# Side-chain changes in a minibinder against a Bacillales N-acetyltransferase domain

The target was an N-acetyltransferase domain-containing protein from Bacillales, possibly a single domain of it. Its binding site spanned several strands, their neighbouring loops and a helical patch rich in aromatic residues.

Target sequence: MKLPLLQVETERLSIRPFQKEDYKSWLDGFQMRLPAQYKYDDGYHDMSSSTKEWFTEWIRGFDEAAHRDEMYVLGIFRKEDGANIGKLELIKILRMDYQWAMMGYSIHNQYWKSGYGVESVKAALSLFFNSLHFHRIELHIHVDNEPSVRLAERAGFSFECKREAFSLENDRWMDFLIYFKNKEMDI

Starting binder, 63 residues: MNYRVQIQKTRYRDEFGRVRYLYIIRVFDERGNIARVFFVYSSRPDMLEPILRRVAEVIARLR

Predicted starting complex, target first:
Amino acid sequence: MKLPLLQVETERLSIRPFQKEDYKSWLDGFQMRLPAQYKYDDGYHDMSSSTKEWFTEWIRGFDEAAHRDEMYVLGIFRKEDGANIGKLELIKILRMDYQWAMMGYSIHNQYWKSGYGVESVKAALSLFFNSLHFHRIELHIHVDNEPSVRLAERAGFSFECKREAFSLENDRWMDFLIYFKNKEMDI
Amino acid sequence: MNYRVQIQKTRYRDEFGRVRYLYIIRVFDERGNIARVFFVYSSRPDMLEPILRRVAEVIARLR
């Protein structure tokens, strides 16, 4: 599969695939994390095993997955200082007559409360609709993850339903809220 | 009614180097339309049995 340019910019952010030169900023994002602030915050992790060589191989895996149209991973970079503030992921569910994917994102907790989440998700939607030609993008949100629900609403996603036993995690079938956004079309 | 099931398994590594598996399970009706999609995220490589059990439950509810 030929890949389009997978880059979009906002006033404050550049959203694009990771490159090997991003290792320092990527590592700093994890090393500067605060302690976990709620149930769905991973918090600080020991990154001593995540060498530049490991990182280079890891991001090569993203390039391969994108060429197979399976998964797309983009780093979120702040323009003013080059900080890697998080990442976005898109996972294809089904092409053909559906053009359907699910989206995930993470912002390092030291960068929360600055609107970066909403800003990056909105920009990524434009990229996913226009450059990757998806029609429908979903957020799958744990039923008790209220901050993610608020972000979905602010980013313009619509609530569709609760799906019971939707995803198996840690040997338990978990319920999820389904939020979606369709590509806008002229009427 | 006969349903067709496609199970896609993807192996990947997370930011911490741990091996992870994502399964995407697609259930199609006799016309080839999607009837259900669901997911399994696991650190274990062998999740076929719980997936097949869930597929049977899903198909039973579609009838």

All structures, and all judgements of binding, were computed rather than measured.

## 1. F16W and R26E

Judged against the running best, the F16W/R26E candidate's predicted hold on the target was neither firmer nor looser, and it was set aside. The binder's loop residue F16 had rested against target F30, H45 and M47; tryptophan kept M47 and reached D42 instead. On the binder's second strand, E26 lost the arginine's hydrogen bond to the target's I93 backbone, but binder Q8 formed one there, perhaps compensating.

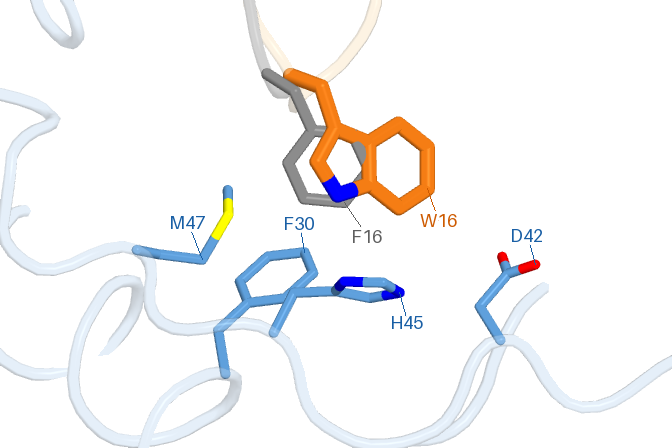
F16W beside target F30, D42, H45 and M47, with the old side chain gray, the new one orange and target residues blue. These views use one predicted model apiece and draw its polar contacts as dashes; only those that persist from model to model count as bonds in the text.

## 2. D14F and F38W

With D14F and F38W in the sequence, predicted affinity was far lower. Binder D14 had only grazed target W54 and W58, while F38, on the third strand, lay against target W173. Either larger side chain may have caused crowding, but the complex could not be modelled reliably.

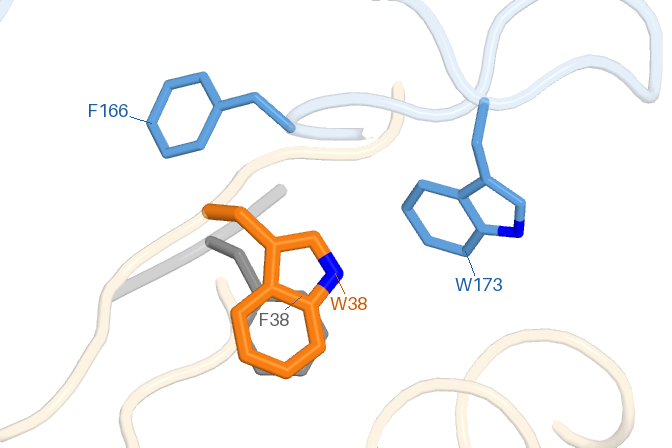
F38W with target F166 and W173.

## 3. D14N and I34L

Per the model, D14N with I34L probably lowered affinity. Binder position 14 remained peripheral. In a binder loop, L34 touched target L94, Y98 and W100 as isoleucine had, but lost the backbone hydrogen bond to Y98, suggesting that the altered branching shifted the loop.

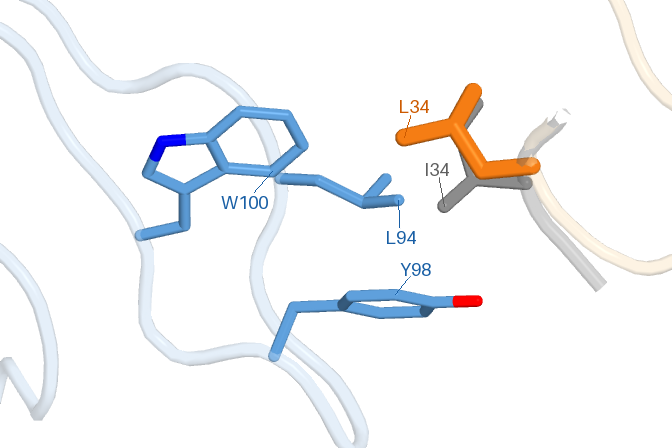
I34L with target L94, Y98 and W100.

## 4. F16A and R44M

For this binder, F16A and R44M were predicted to hinder binding severely. Alanine removed the ring that met target F30, H45 and M47, and methionine removed the charge that paired with target D171. No dependable arrangement emerged, and either loss could have been responsible.

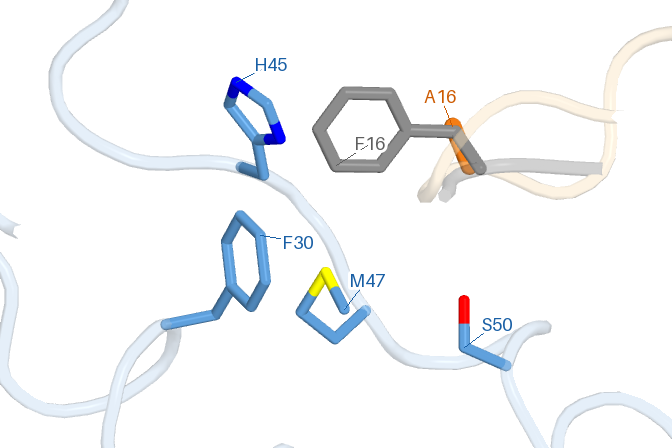
F16A with target F30, H45, M47 and S50.

## 5. F39L and R44Y

The F39L/R44Y candidate had a looser predicted hold than the running best. On the binder's third strand, F39 had sat among target I93, M102, H140 and F166, with backbone hydrogen bonds to F166 and L168. Leucine retained only M102 and F166 as side-chain partners, and bonded to S167 instead. Binder Y44 gave up the salt bridge to target D171 and found no lasting replacement.

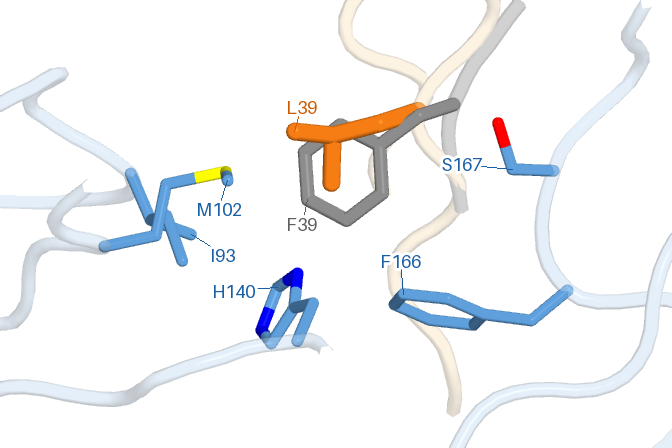
F39L with target I93, M102, H140, F166 and S167.

## 6. I24M and I34T

Once I24M and I34T were introduced, computed affinity fell sharply. Binder I24, on the second strand, had only brushed target I91 and K92. Threonine at 34 brought a hydroxyl to the target's largely hydrophobic L94, Y98 and W100 patch, plausibly a poor match, although the binder's placement was too uncertain to confirm this.

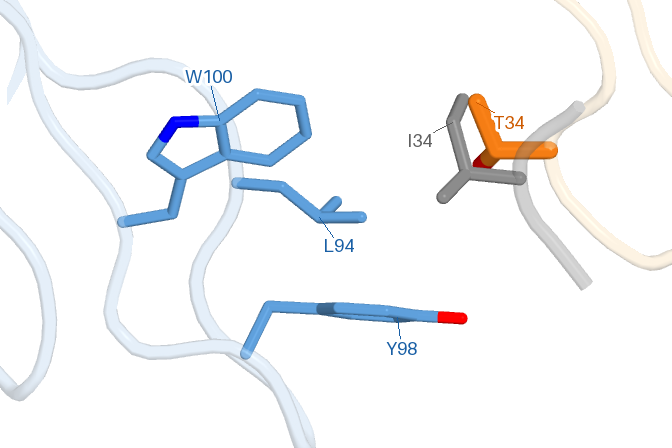
I34T with target L94, Y98 and W100.

## 7. F28I and R36L

According to the model, F28I with R36L probably reduced affinity greatly. Binder F28 had scarcely met target L94, and R36 had lain near the like charge of target R163. Removing that repulsion might have been expected to help, so the old contacts did not explain the result, and no trustworthy complex was obtained.

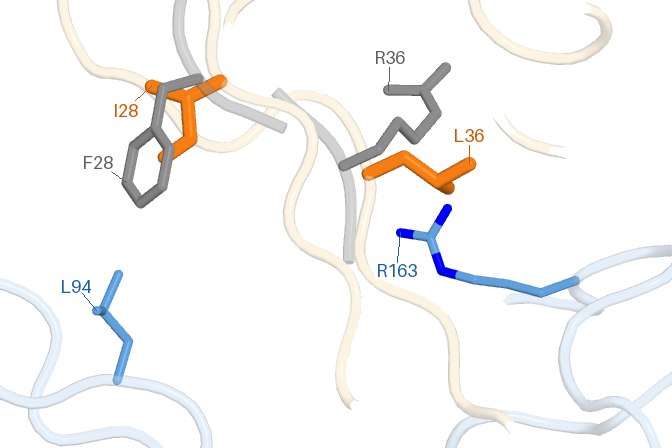
R36L and F28I with target L94 and R163.

## 8. R26E and R54L

R26E and R54L together were predicted to hinder binding, and left the binder's position uncertain. R54, in the binder's helix, had hydrogen-bonded to the target's A165 backbone and leaned on W173. Because R26E had been tolerated in candidate 1, suspicion fell on R54L, whose side chain cannot donate a hydrogen bond, though neither change was tested alone.

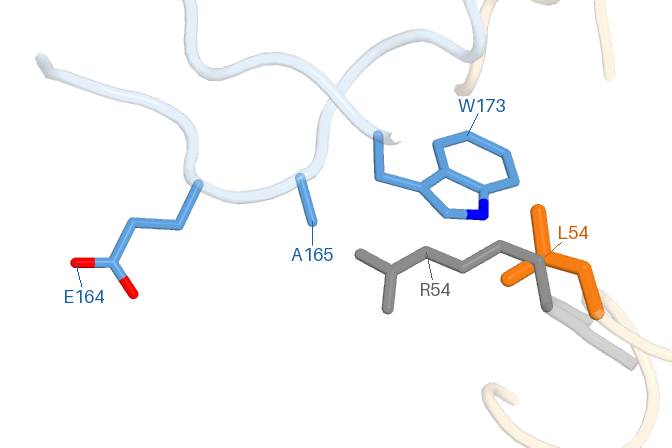
R54L with target E164, A165 and W173.

## 9. D14A and I34A

Against the running best, the D14A/I34A candidate's modelled grip was looser. Binder position 14 again stayed marginal. A34 kept its contact and backbone bond with target Y98 but was too short to reach L94 and W100. A new bond from binder F39 to target S167 apparently did not repay that lost hydrophobic burial.

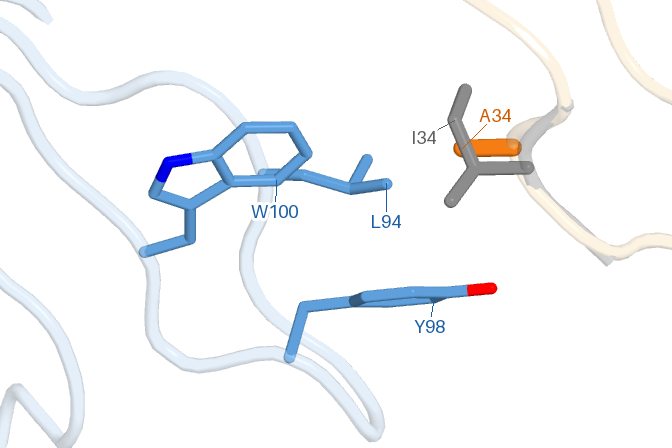
I34A with target L94, Y98 and W100.

## 10. F16M and M47F

With F16M and M47F in place, expected affinity was lower. A flexible chain replaced the binder's flat ring beside target F30 and H45, while the binder's own M47, a loop residue hardly touching target L168, grew bulkier. Without a reliable complex, the cause remained unresolved.

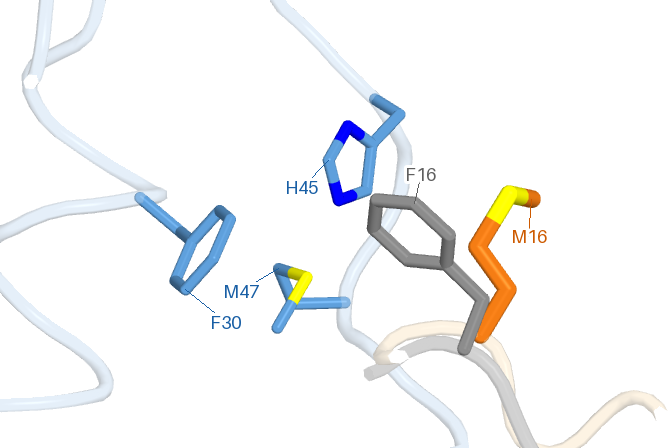
F16M with target F30, H45 and M47.

## 11. T10I and R26Y

Per the model, T10I with R26Y probably boosted affinity, and this candidate became the running best. Binder Y26 preserved the hydrogen bond to the target's I93 backbone and added contact with I93 and L94, a hydrophobic surface that plausibly suited a ring. I10, on the binder's first strand, only skimmed target E70 and I91. Elsewhere, binder F38 gained target F166, while V37 lost I93.

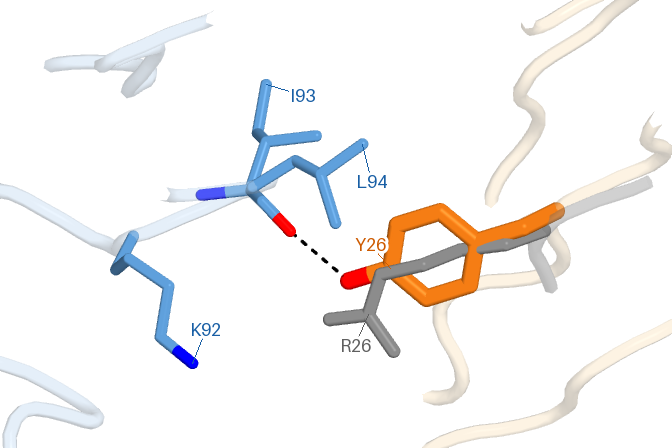
R26Y with target K92, I93 and L94.

## 12. R36L and R54F

For this binder, R36L and R54F were predicted to hinder binding greatly. Binder L36 escaped the repulsion from target R163 but made no stable contact. F54 still met target W173 but could not hydrogen-bond to the A165 backbone, and binder F38 lost target F166. Hydrophobicity alone appeared insufficient in this region.

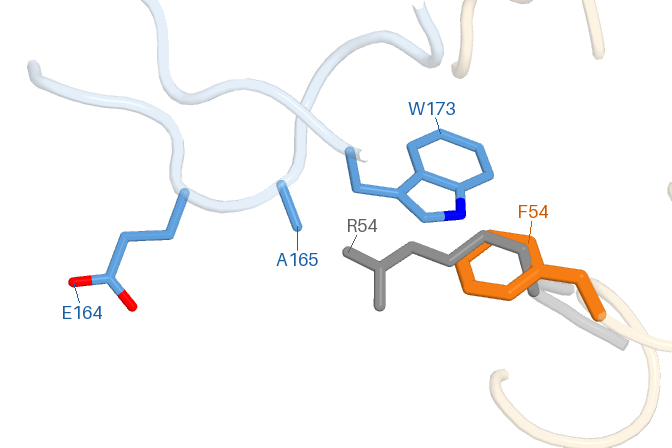
R54F with target E164, A165 and W173.

## 13. E15D and R36Y

The E15D/R36Y candidate had a firmer predicted hold than the running best and replaced it. In the binder's loop, the shorter D15 kept target F30, gave up W58 and a backbone bond to S50, and recovered a salt bridge to K87 that E15 had made in the starting design. Binder Y36 exchanged repulsion for close contact with target R163 and F166. An aromatic face can lie favourably against arginine, which may explain the contrast with leucine, although the two changes could not be separated.

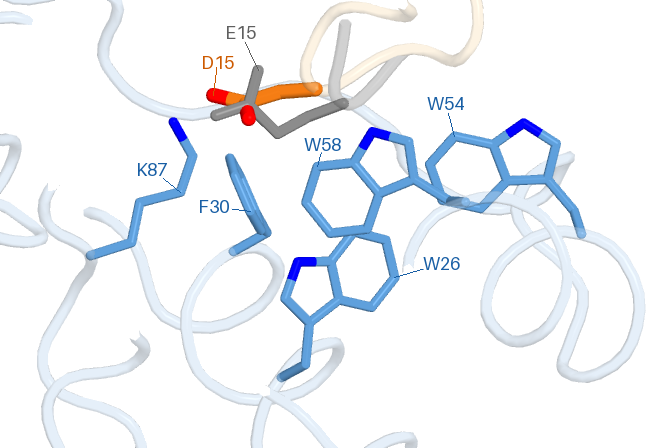
E15D with target W26, F30, W54, W58 and K87.

## 14. F39L and R54L

Once F39L and R54L were present, predicted affinity was much lower. Binder L39 touched target M102, H140 and F166, but lost I93 and the backbone pairing with F166 and L168. L54 kept target W173 but lost the arginine's bonds to the E164 and A165 backbone. Both changes thus probably loosened the same stretch of target, outweighing binder D15's new contact with target W58.

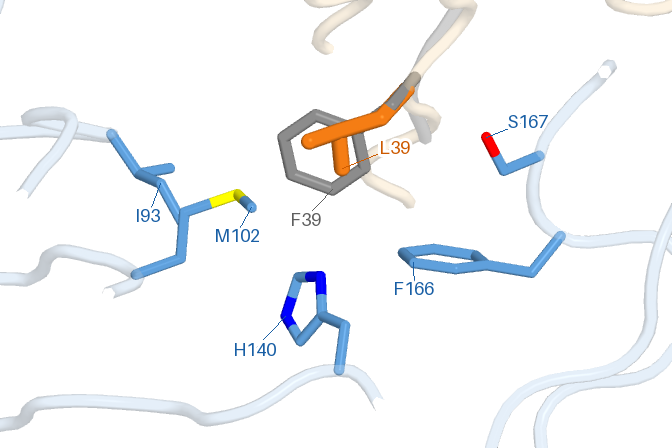
F39L with target I93, M102, H140, F166 and S167.

## 15. R13P and D15N

By the model's estimate, R13P with D15N probably lowered affinity. Binder P13, on the first strand, retained the backbone bond to target W58 and also rested against that residue. Neutral N15 stayed beside target F30 but lost the K87 salt bridge. The missing charge was the likelier cause, although proline may also have strained the strand.

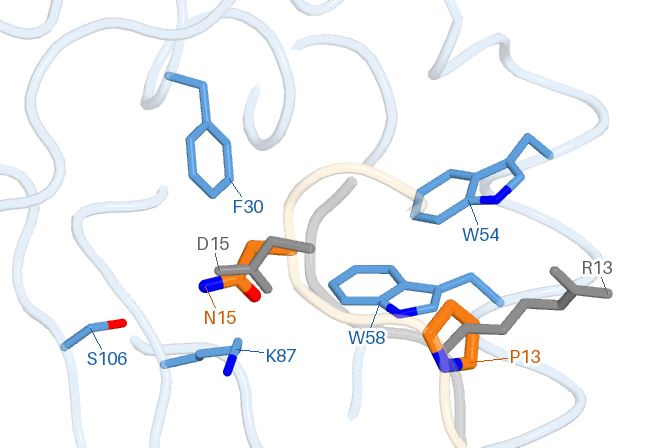
D15N and R13P with target F30, W54, W58 and K87.

## 16. L22D and I34F

L22D and I34F were predicted to hinder binding severely. On the binder's second strand, L22 had covered target I91, which the charged aspartate hardly reached. Like leucine earlier, binder F34 kept target L94, Y98 and W100 but lost the Y98 backbone bond. New contacts with target W54, W58 and S167 evidently did not compensate.

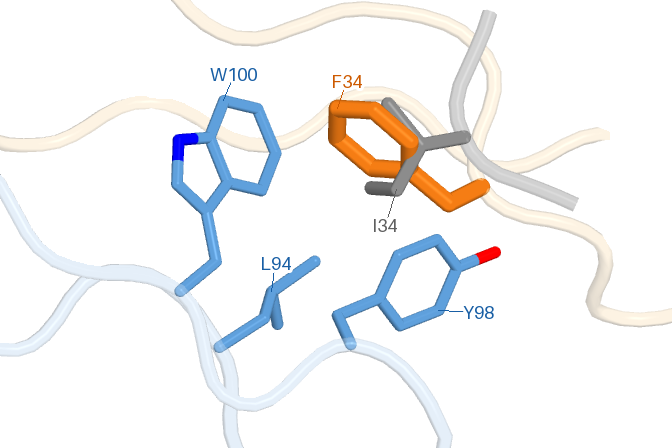
I34F with target L94, Y98 and W100.

## 17. Q8K and Y41R

Judged against the running best, the Q8K/Y41R candidate's predicted hold was firmer, and both changes were kept. On the binder's first strand, K8 turned a glancing contact with target E70 into a salt bridge. On the third, R41 preserved the backbone pairing with target L168 and contact with E169, adding a salt bridge to E169 and a hydrogen bond to S167. Binder F39 also gained target S167. Complementing the two glutamates probably underlay the gain.

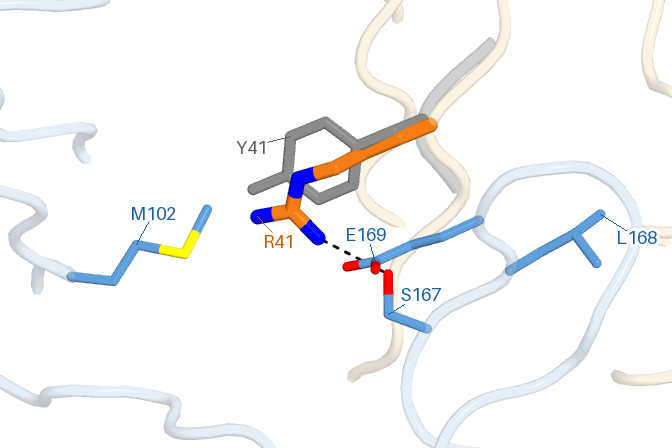
Y41R with target M102, S167, L168 and E169.

## What the target wanted from a binder

Candidate 17 was the best overall, carrying Q8K, T10I, E15D, R26Y, R36Y and Y41R. It was predicted to bind far better than the starting design, with a confidently modelled interface.

Final binder: MNYRVQIKKIRYRDDFGRVRYLYIIYVFDERGNIAYVFFVRSSRPDMLEPILRRVAEVIARLR

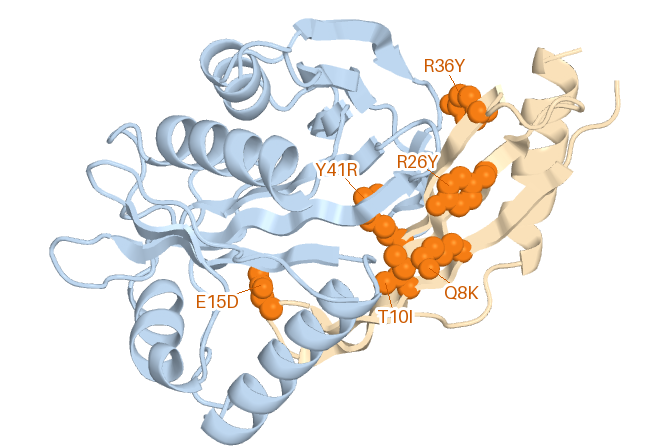
The final complex, with the target pale blue, the binder pale orange and side chains differing from the start as orange spheres.

Because changes came in pairs, preferences at single positions remained inferences. The predictions favoured a third binder strand paired with the target's F166 to L168 backbone, with F39 seated among target I93, M102, H140 and F166, and F38 and V40 against target W173. Around it, they favoured hydrophobic binder residues of the right shape: I34 against target L94, Y98 and W100, L22 against target I91, and an aromatic ring at 16 near target M47. Tyrosine suited binder position 26, beside target I93 and L94, and position 36, beside target R163.

The favoured charges were complementary: binder K8, D15, R41 and R44 faced target E70, K87, E169 and D171, respectively. Binder R54 supplied hydrogen bonds to the target's E164 and A165 backbone.

The predictions argued against replacing binder R44 or R54 with uncharged, largely hydrophobic residues, neutralising D15, placing an acid at 22, or using leucine at 36 or 39. Every candidate that replaced I34, whether with a smaller, larger, polar or differently branched side chain, was predicted to bind less well.